# Tuning a minibinder against peptidyl-prolyl cis-trans isomerase A-like 4A

The target, peptidyl-prolyl cis-trans isomerase A-like 4A, belongs to the cyclophilin family.

Target sequence: MVNSVVFFDITVDGKPLGRISIKLFADKILKTAENFRALSTGEKGFRYKGSCFHRIIPGFMCQGGDFTRHNGTGDKSIYGEKFDDENLIRKHTGSGILSMANAGPNTNGSQFFICAAKTEWLDGKHVAFGKVKERVNIVEAMEHFGYRNSKTSKKITIADCGQF

Starting 78-residue binder: MEIRDLEDVQRFVVEVVGSEDFYEMLIRNARERKDEEVMADILEDSIDTIGLPPEKVRRLMEVKRGVREMVKRKREEQ

The predicted pose of the binder on its target:
């Protein structure tokens, strides 16, 4: 079994910030990784491309993946509106960890976050399923656009995304 | 609970959330913005993500309100 690698090309108010590559742990967290991979390629007819990171809390995480409502109130997986927590074993050990956002147990959809630091208070509550492979410094750069009430000071967009 | 200063904030946040690192994230944000009320804003915005049981959610909301009251008192003393 081969772990997929996804890329995000990030822009800030339309200007390139850079590309991050994200390794998905498909060999251990297959259903969750497949959802993220397919939303990154757009093969199901809906996708992350063009969506934004709508919620950034410095020192904590950058959250995005709401491609339906663009503000954190929308959520849609390739399996339907929601799917169960596949596996809660992996810990939020540091910057770059990719994990599913949710509204409580078994409510995974499309929203995700990328950790900007160790966030162990989330362990056992969010499905961690990947890690930024290269260019974690771009996550740090995105982090600087967090503001009061976690709103971003500039629009942080996934201008392009896909699978390697 | 009574929140009089940052020591109280730290004690109650760590008691409810179970993480010193979470408190350190709050205070770093407050210091960077030179505004302690930012801690209450982040608490409010973070509470659903932390995944606390209902009784701890209520306790953390009390901490949030206590932080806002502490900040208000400090501003009135100036």
């Amino acid at each position: 079994m081969v772990n997929s690698v996804v890329f995000f090309d990030i822009t800030v108010d339309g200007k390139p910030l850079g590309r991050i590559s994200i390794k998905l742990f498909a060999d251990k967290i297959l259903k969750t990784a497949e959802n993220f991979r397919a939303l990154s390629t757009g093969e199901k007819g809906f996708r992350y491309k063009g969506s934004c990171f709508h919620r950034i809390i410095p020192g904590f995480m950058c959250q995005g993946g709401d491609f339906t409502r663009h503000n954190g109130t929308g959520d849609k997986s390739i399996y339907g509106e929601k799917f169960d927590d596949e596996n809660l074993i992996r810990k939020h050990t540091g910057s770059g960890i990719l994990s599913m956002a949710n509204a409580g147990p078994n409510t995974n959809g499309s929203q995700f976050f990328i950790c900007a630091a160790k966030t162990e208070w989330l362990d056992g509550k969010h499905v961690a399923f990947g890690k930024v492979k290269e260019r974690v410094n771009i996550v740090e750069a995105m982090e600087h656009f967090g503001y009061r009430n976690s709103k971003t000071s500039k629009k942080i967009t996934i201008a392009d995304c896909g699978q390697f | 609970m009574e929140i009089r200063d940052l020591e109280d904030v730290q004690r109650f946040v760590v008691e409810v959330v179970g993480s010193e690192d979470f408190y350190e994230m709050l205070i770093r944000n407050a210091r960077e913005r030179k505004d302690e009320e930012v801690m209450a804003d982040i608490l409010e915005d973070s509470i659903d993500t932390i995944g606390l049981p209902p009784e701890k959610v209520r306790r953390l909301m009390e901490v949030k309100r206590g932080v806002r009251e502490m900040v208000k008192r400090k501003r009135e003393e100036q």

The target's site combines hydrophobic residues, including Phe60 and Trp121, with charged ones such as Arg55, Glu120 and Arg148. All structures and outcomes here are computed predictions, not assay measurements.

Each design mutates the working design, the best binder so far, and is compared with it.

## 1. What do M25L, V38D and D45Y do together?

Result: Predicted binding is far weaker, with no reliable pose. Binder Met25 originally rests against target Gly59 and Phe60, while Val38 only grazes target Arg148. Tyrosine cannot reproduce binder Asp45's salt bridge to target Arg55, a plausible but unisolated cause.

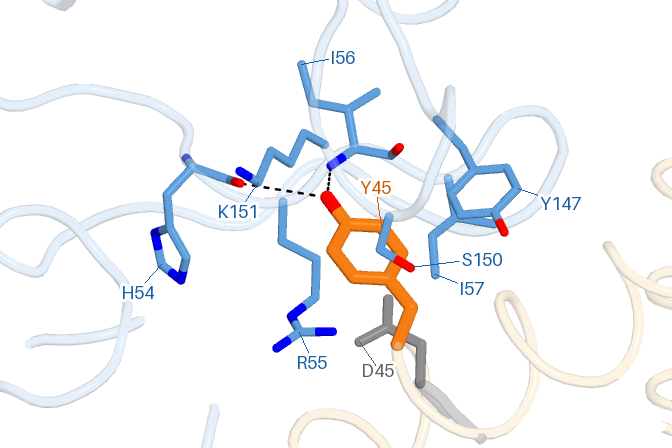
D45Y near target Arg55 and Ser150, with the old side chain gray, the new one orange and target residues blue. These views use one predicted model apiece and draw its polar contacts as dashes; the text follows the consensus of the predictions, so the two can differ.

## 2. How does S19T fare?

Result: The binder is much less likely to bind, by the model, and cannot be placed confidently. Its loop residue Ser19 hydrogen-bonds to target Glu120 and touches Trp121. Threonine keeps the hydroxyl, so its extra methyl may crowd this spot or distort the loop.

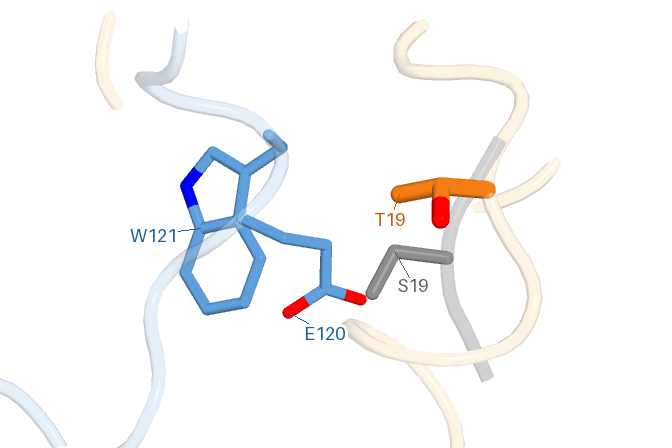
S19T beside target Glu120 and Trp121.

## 3. What follows from F22G, N29H and E37R?

Result: The set is predicted to be severely damaging, leaving the pose uncertain. In binder helix 2, Phe22 lies against target Trp121 and Asn29 hydrogen-bonds to the target's Pro58 backbone; binder Glu37 is peripheral. Glycine removes an aromatic ring and favors helices poorly, which may contribute.

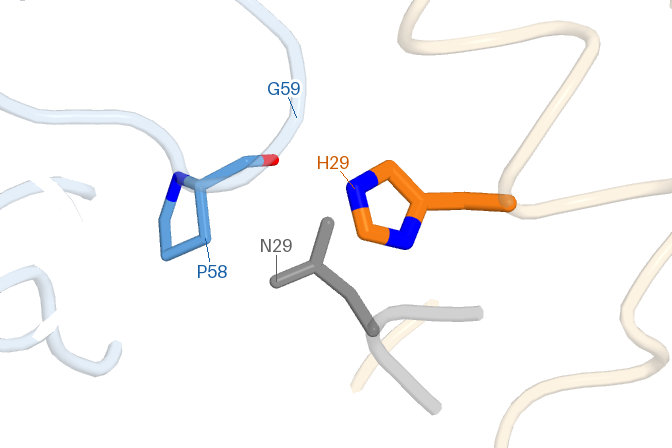
N29H, overlaid on the earlier pose, near target Pro58 and Gly59.

## 4. What does T49I change?

Result: Predicted binding is stronger, and this becomes the working design. In binder helix 3, Thr49 hydrogen-bonds to target Arg55 and touches Leu122. Isoleucine instead meets target Phe60, Phe113 and His126, keeping the backbone hydrogen bond to His126. A nonpolar side chain probably suits this aromatic pocket better. Binder Asp48 also gains a salt bridge to target Arg55.

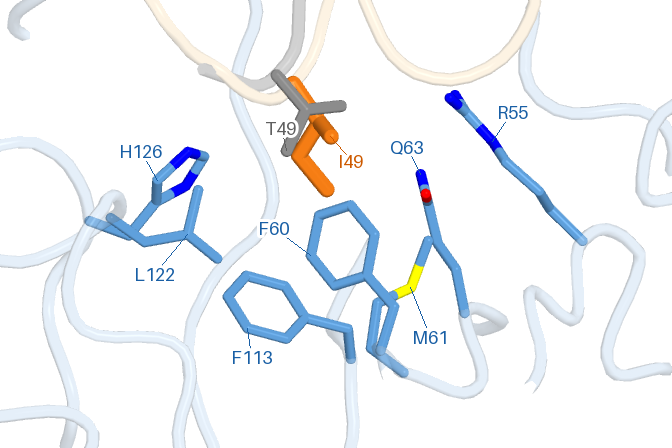
T49I among target Arg55, Phe60, Phe113 and His126.

## 5. How do F22I, D48Y and G51W fare?

Result: Binding becomes far less likely, by the model, and no dependable pose emerges. The binder gives up the ring that meets target Trp121 and the charge that pairs with target Arg55, while its loop Gly51, near target Lys125, becomes bulky. Any of these could be responsible.

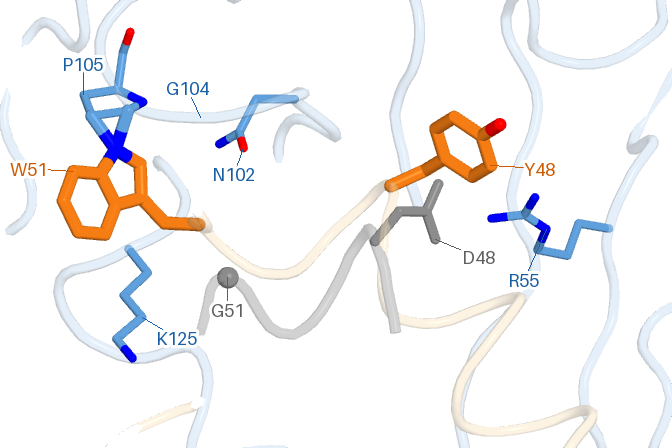
D48Y and G51W near target Arg55, Asn102 and Lys125.

## 6. What happens with N29T, V38Y and I49L?

Result: Predicted binding is weaker. Binder Tyr38 gains packing against target Arg148, but Thr29 loses the hydrogen bond to target Pro58. Binder Leu49 trades packing on target Phe60 and His126 for Arg55 and Met61, retaining Phe113. Binder Val17 and Ser19 also slip off target Trp121. The mutations' separate effects are unresolved.

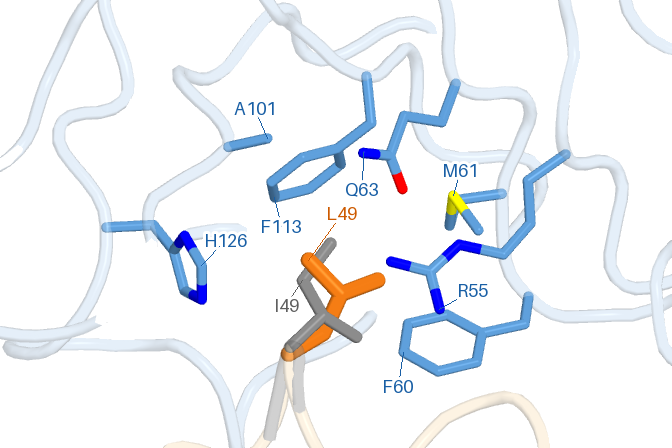
I49L among target Arg55, Met61, Phe113 and His126.

## 7. What comes of D21N, L43I and E76A?

Result: The trio is predicted to be advantageous and is carried forward in the working design. Binder Asp21 pairs with target Lys118 but sits near the like-charged Glu120. Neutral asparagine gives up that salt bridge and hydrogen-bonds to Glu120, plausibly relieving repulsion. Binder positions 43 and 76 make no lasting target contact, though their contribution cannot be excluded.

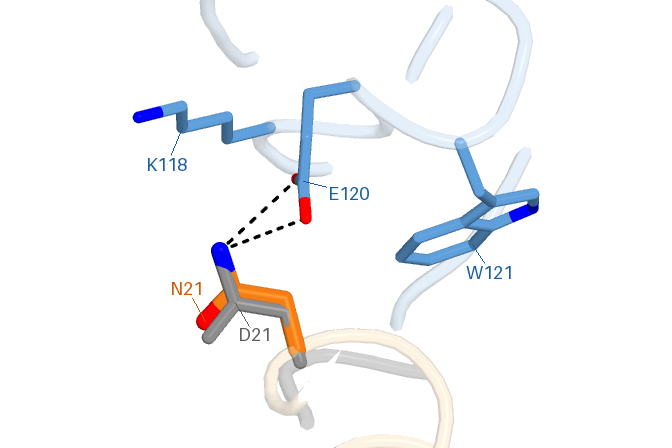
D21N beside target Lys118, Glu120 and Trp121.

## 8. What is the effect of M25I?

Result: The binder is less likely to bind, by the model. Like methionine, isoleucine touches target Gly59, Phe60 and Trp121. Packing grows elsewhere, while binder Asp45 loses its hydrogen bond to target Ser150. The contacts offer no clear explanation; flexible, unbranched methionine may simply fit better.

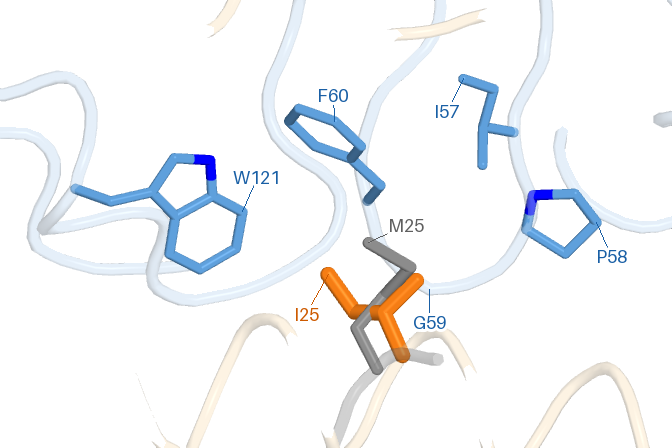
M25I against target Gly59, Phe60 and Trp121.

## 9. How do N21L, F22G and D45N perform?

Result: Predicted binding is much weaker, without a trustworthy pose. Leucine cannot make binder Asn21's hydrogen bond to target Glu120, and glycine removes the ring beside target Trp121. Binder Asp45, hydrogen-bonded to target Arg55 and Ser150, loses its charge. No single cause is isolated.

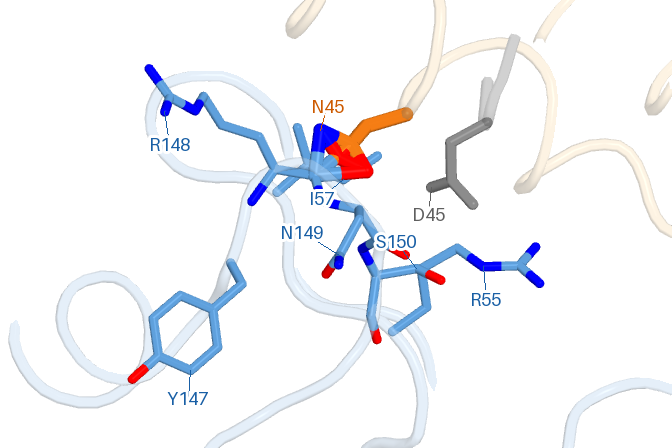
D45N near target Arg55, Asn149 and Ser150.

## 10. What do F22R, R33Q and I50V do?

Result: These are predicted to be highly damaging, and the binder's placement is uncertain. Arginine puts charge where binder Phe22 meets target Trp121. Glutamine may be too short to copy binder Arg33's contacts with the target's Gly146 backbone and Tyr147. Binder Ile50 only brushes the target beforehand.

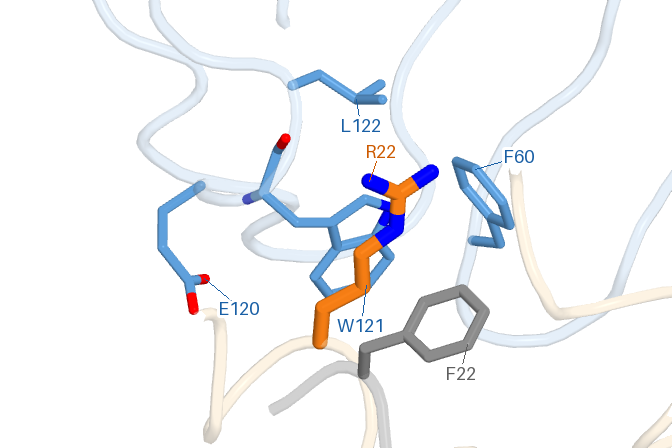
F22R, overlaid on the earlier pose, near target Phe60 and Trp121.

## 11. What follows from D48L, I50T and L52I?

Result: Predicted binding is far weaker. Binder Leu48 loses the salt bridge to target Arg55, Thr50 settles against target Leu122, and Ile52 loses a faint contact with target Lys125. Binder Asp45's backbone bond to target Arg55 also disappears, and Ile49 leaves target Phe113, suggesting that helix 3 sits less well.

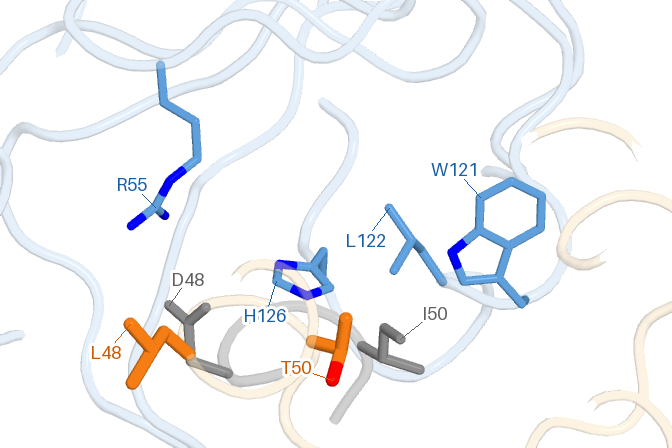
I50T and D48L near target Arg55, Trp121 and Leu122.

## 12. How do N29L, D45E and D48S fare?

Result: Binding is less likely, by the model. Binder Glu45 takes over the salt bridge to target Arg55, which Ser48 now hydrogen-bonds, but loses target Asn149 and Ser150. Binder Leu29 touches target Pro58 without hydrogen bonding, and Arg33 releases target Gly146. New contacts with target Tyr147 apparently do not compensate.

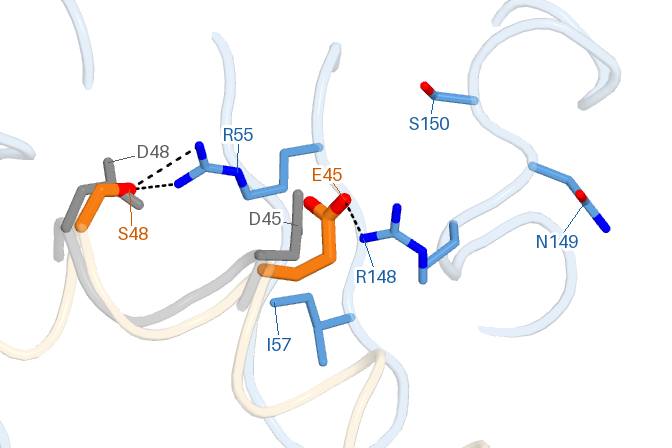
D45E and D48S near target Arg55, Ile57 and Ser150.

## 13. What does D35E change?

Result: The mutation is predicted to be tolerated, with essentially no change, and the working design keeps Asp35. Either acid forms a salt bridge from this binder loop to target Arg148, whose flexibility may accommodate both lengths.

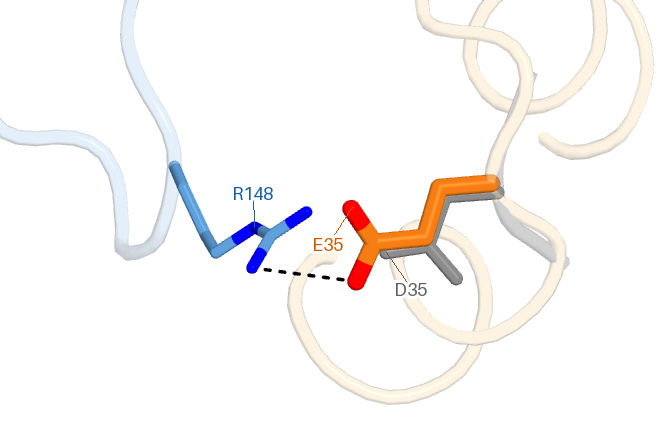
D35E beside target Arg148.

## 14. What happens with N29Y, D45S and I49N?

Result: The model finds binding much less likely and offers no convincing pose. The mutations replace the binder's hydrogen-bonding partners for target Pro58 and Ser150, and make polar the side chain that meets target Ala101, Phe113 and His126. That last change may be costly, but is not tested alone.

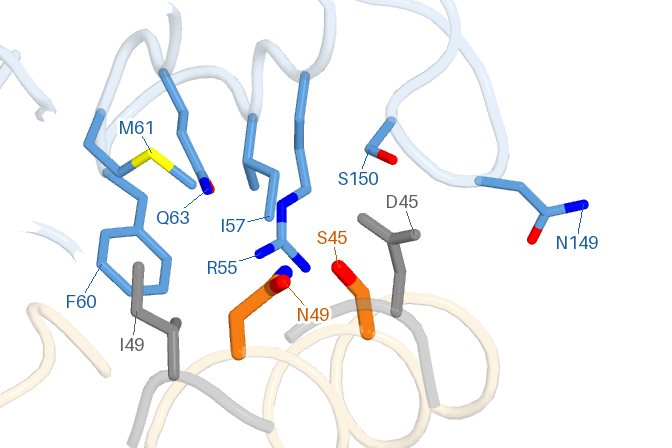
I49N and D45S, overlaid on the earlier pose, near target Arg55, Phe60 and Ser150.

## 15. What comes of N29Y, E37W and I50W?

Result: Predicted binding falls sharply, and the pose is unresolved. Large rings replace binder Asn29, which hydrogen-bonds to target Pro58, and binder Glu37 and Ile50, which skim target Arg148 and Trp121 respectively. Crowding or the lost hydrogen bond could explain it.

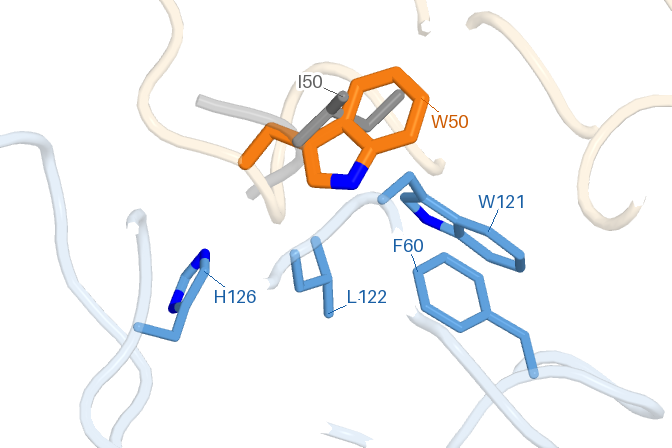
I50W near target Trp121, Leu122 and His126.

## What this target wants

Design 7 is best overall, carrying D21N, L43I, T49I and E76A. Its predicted binding is far stronger than the starting binder's, with a confidently modelled interface.

Final sequence: MEIRDLEDVQRFVVEVVGSENFYEMLIRNARERKDEEVMADIIEDSIDIIGLPPEKVRRLMEVKRGVREMVKRKRAEQ

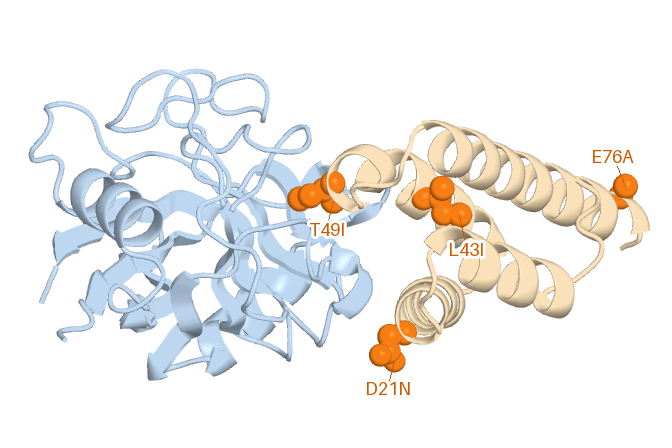
The final complex, with the target pale blue, the binder pale orange and side chains differing from the start as orange spheres.

The predictions favor hydrophobic isoleucine at binder position 49, against target Phe113 and His126. Around target Trp121, they favor binder Ser19 and Met25, where even conservative substitutions hurt. Neutral Asn21 facing target Glu120 and aromatic Phe22 also appear useful, though both are changed only alongside other mutations.

Target Arg148 pairs with binder Asp41 and either acid at position 35. Combined mutations also suggest keeping binder Asp45 and Asp48 beside target Arg55, and binder Asn29 and Arg33 for hydrogen bonds to the target backbone.

The predictions discourage branching at binder positions 19 and 25 and, more tentatively, a polar residue at 49, an acid facing target Glu120, or bulky rings at the interface edge.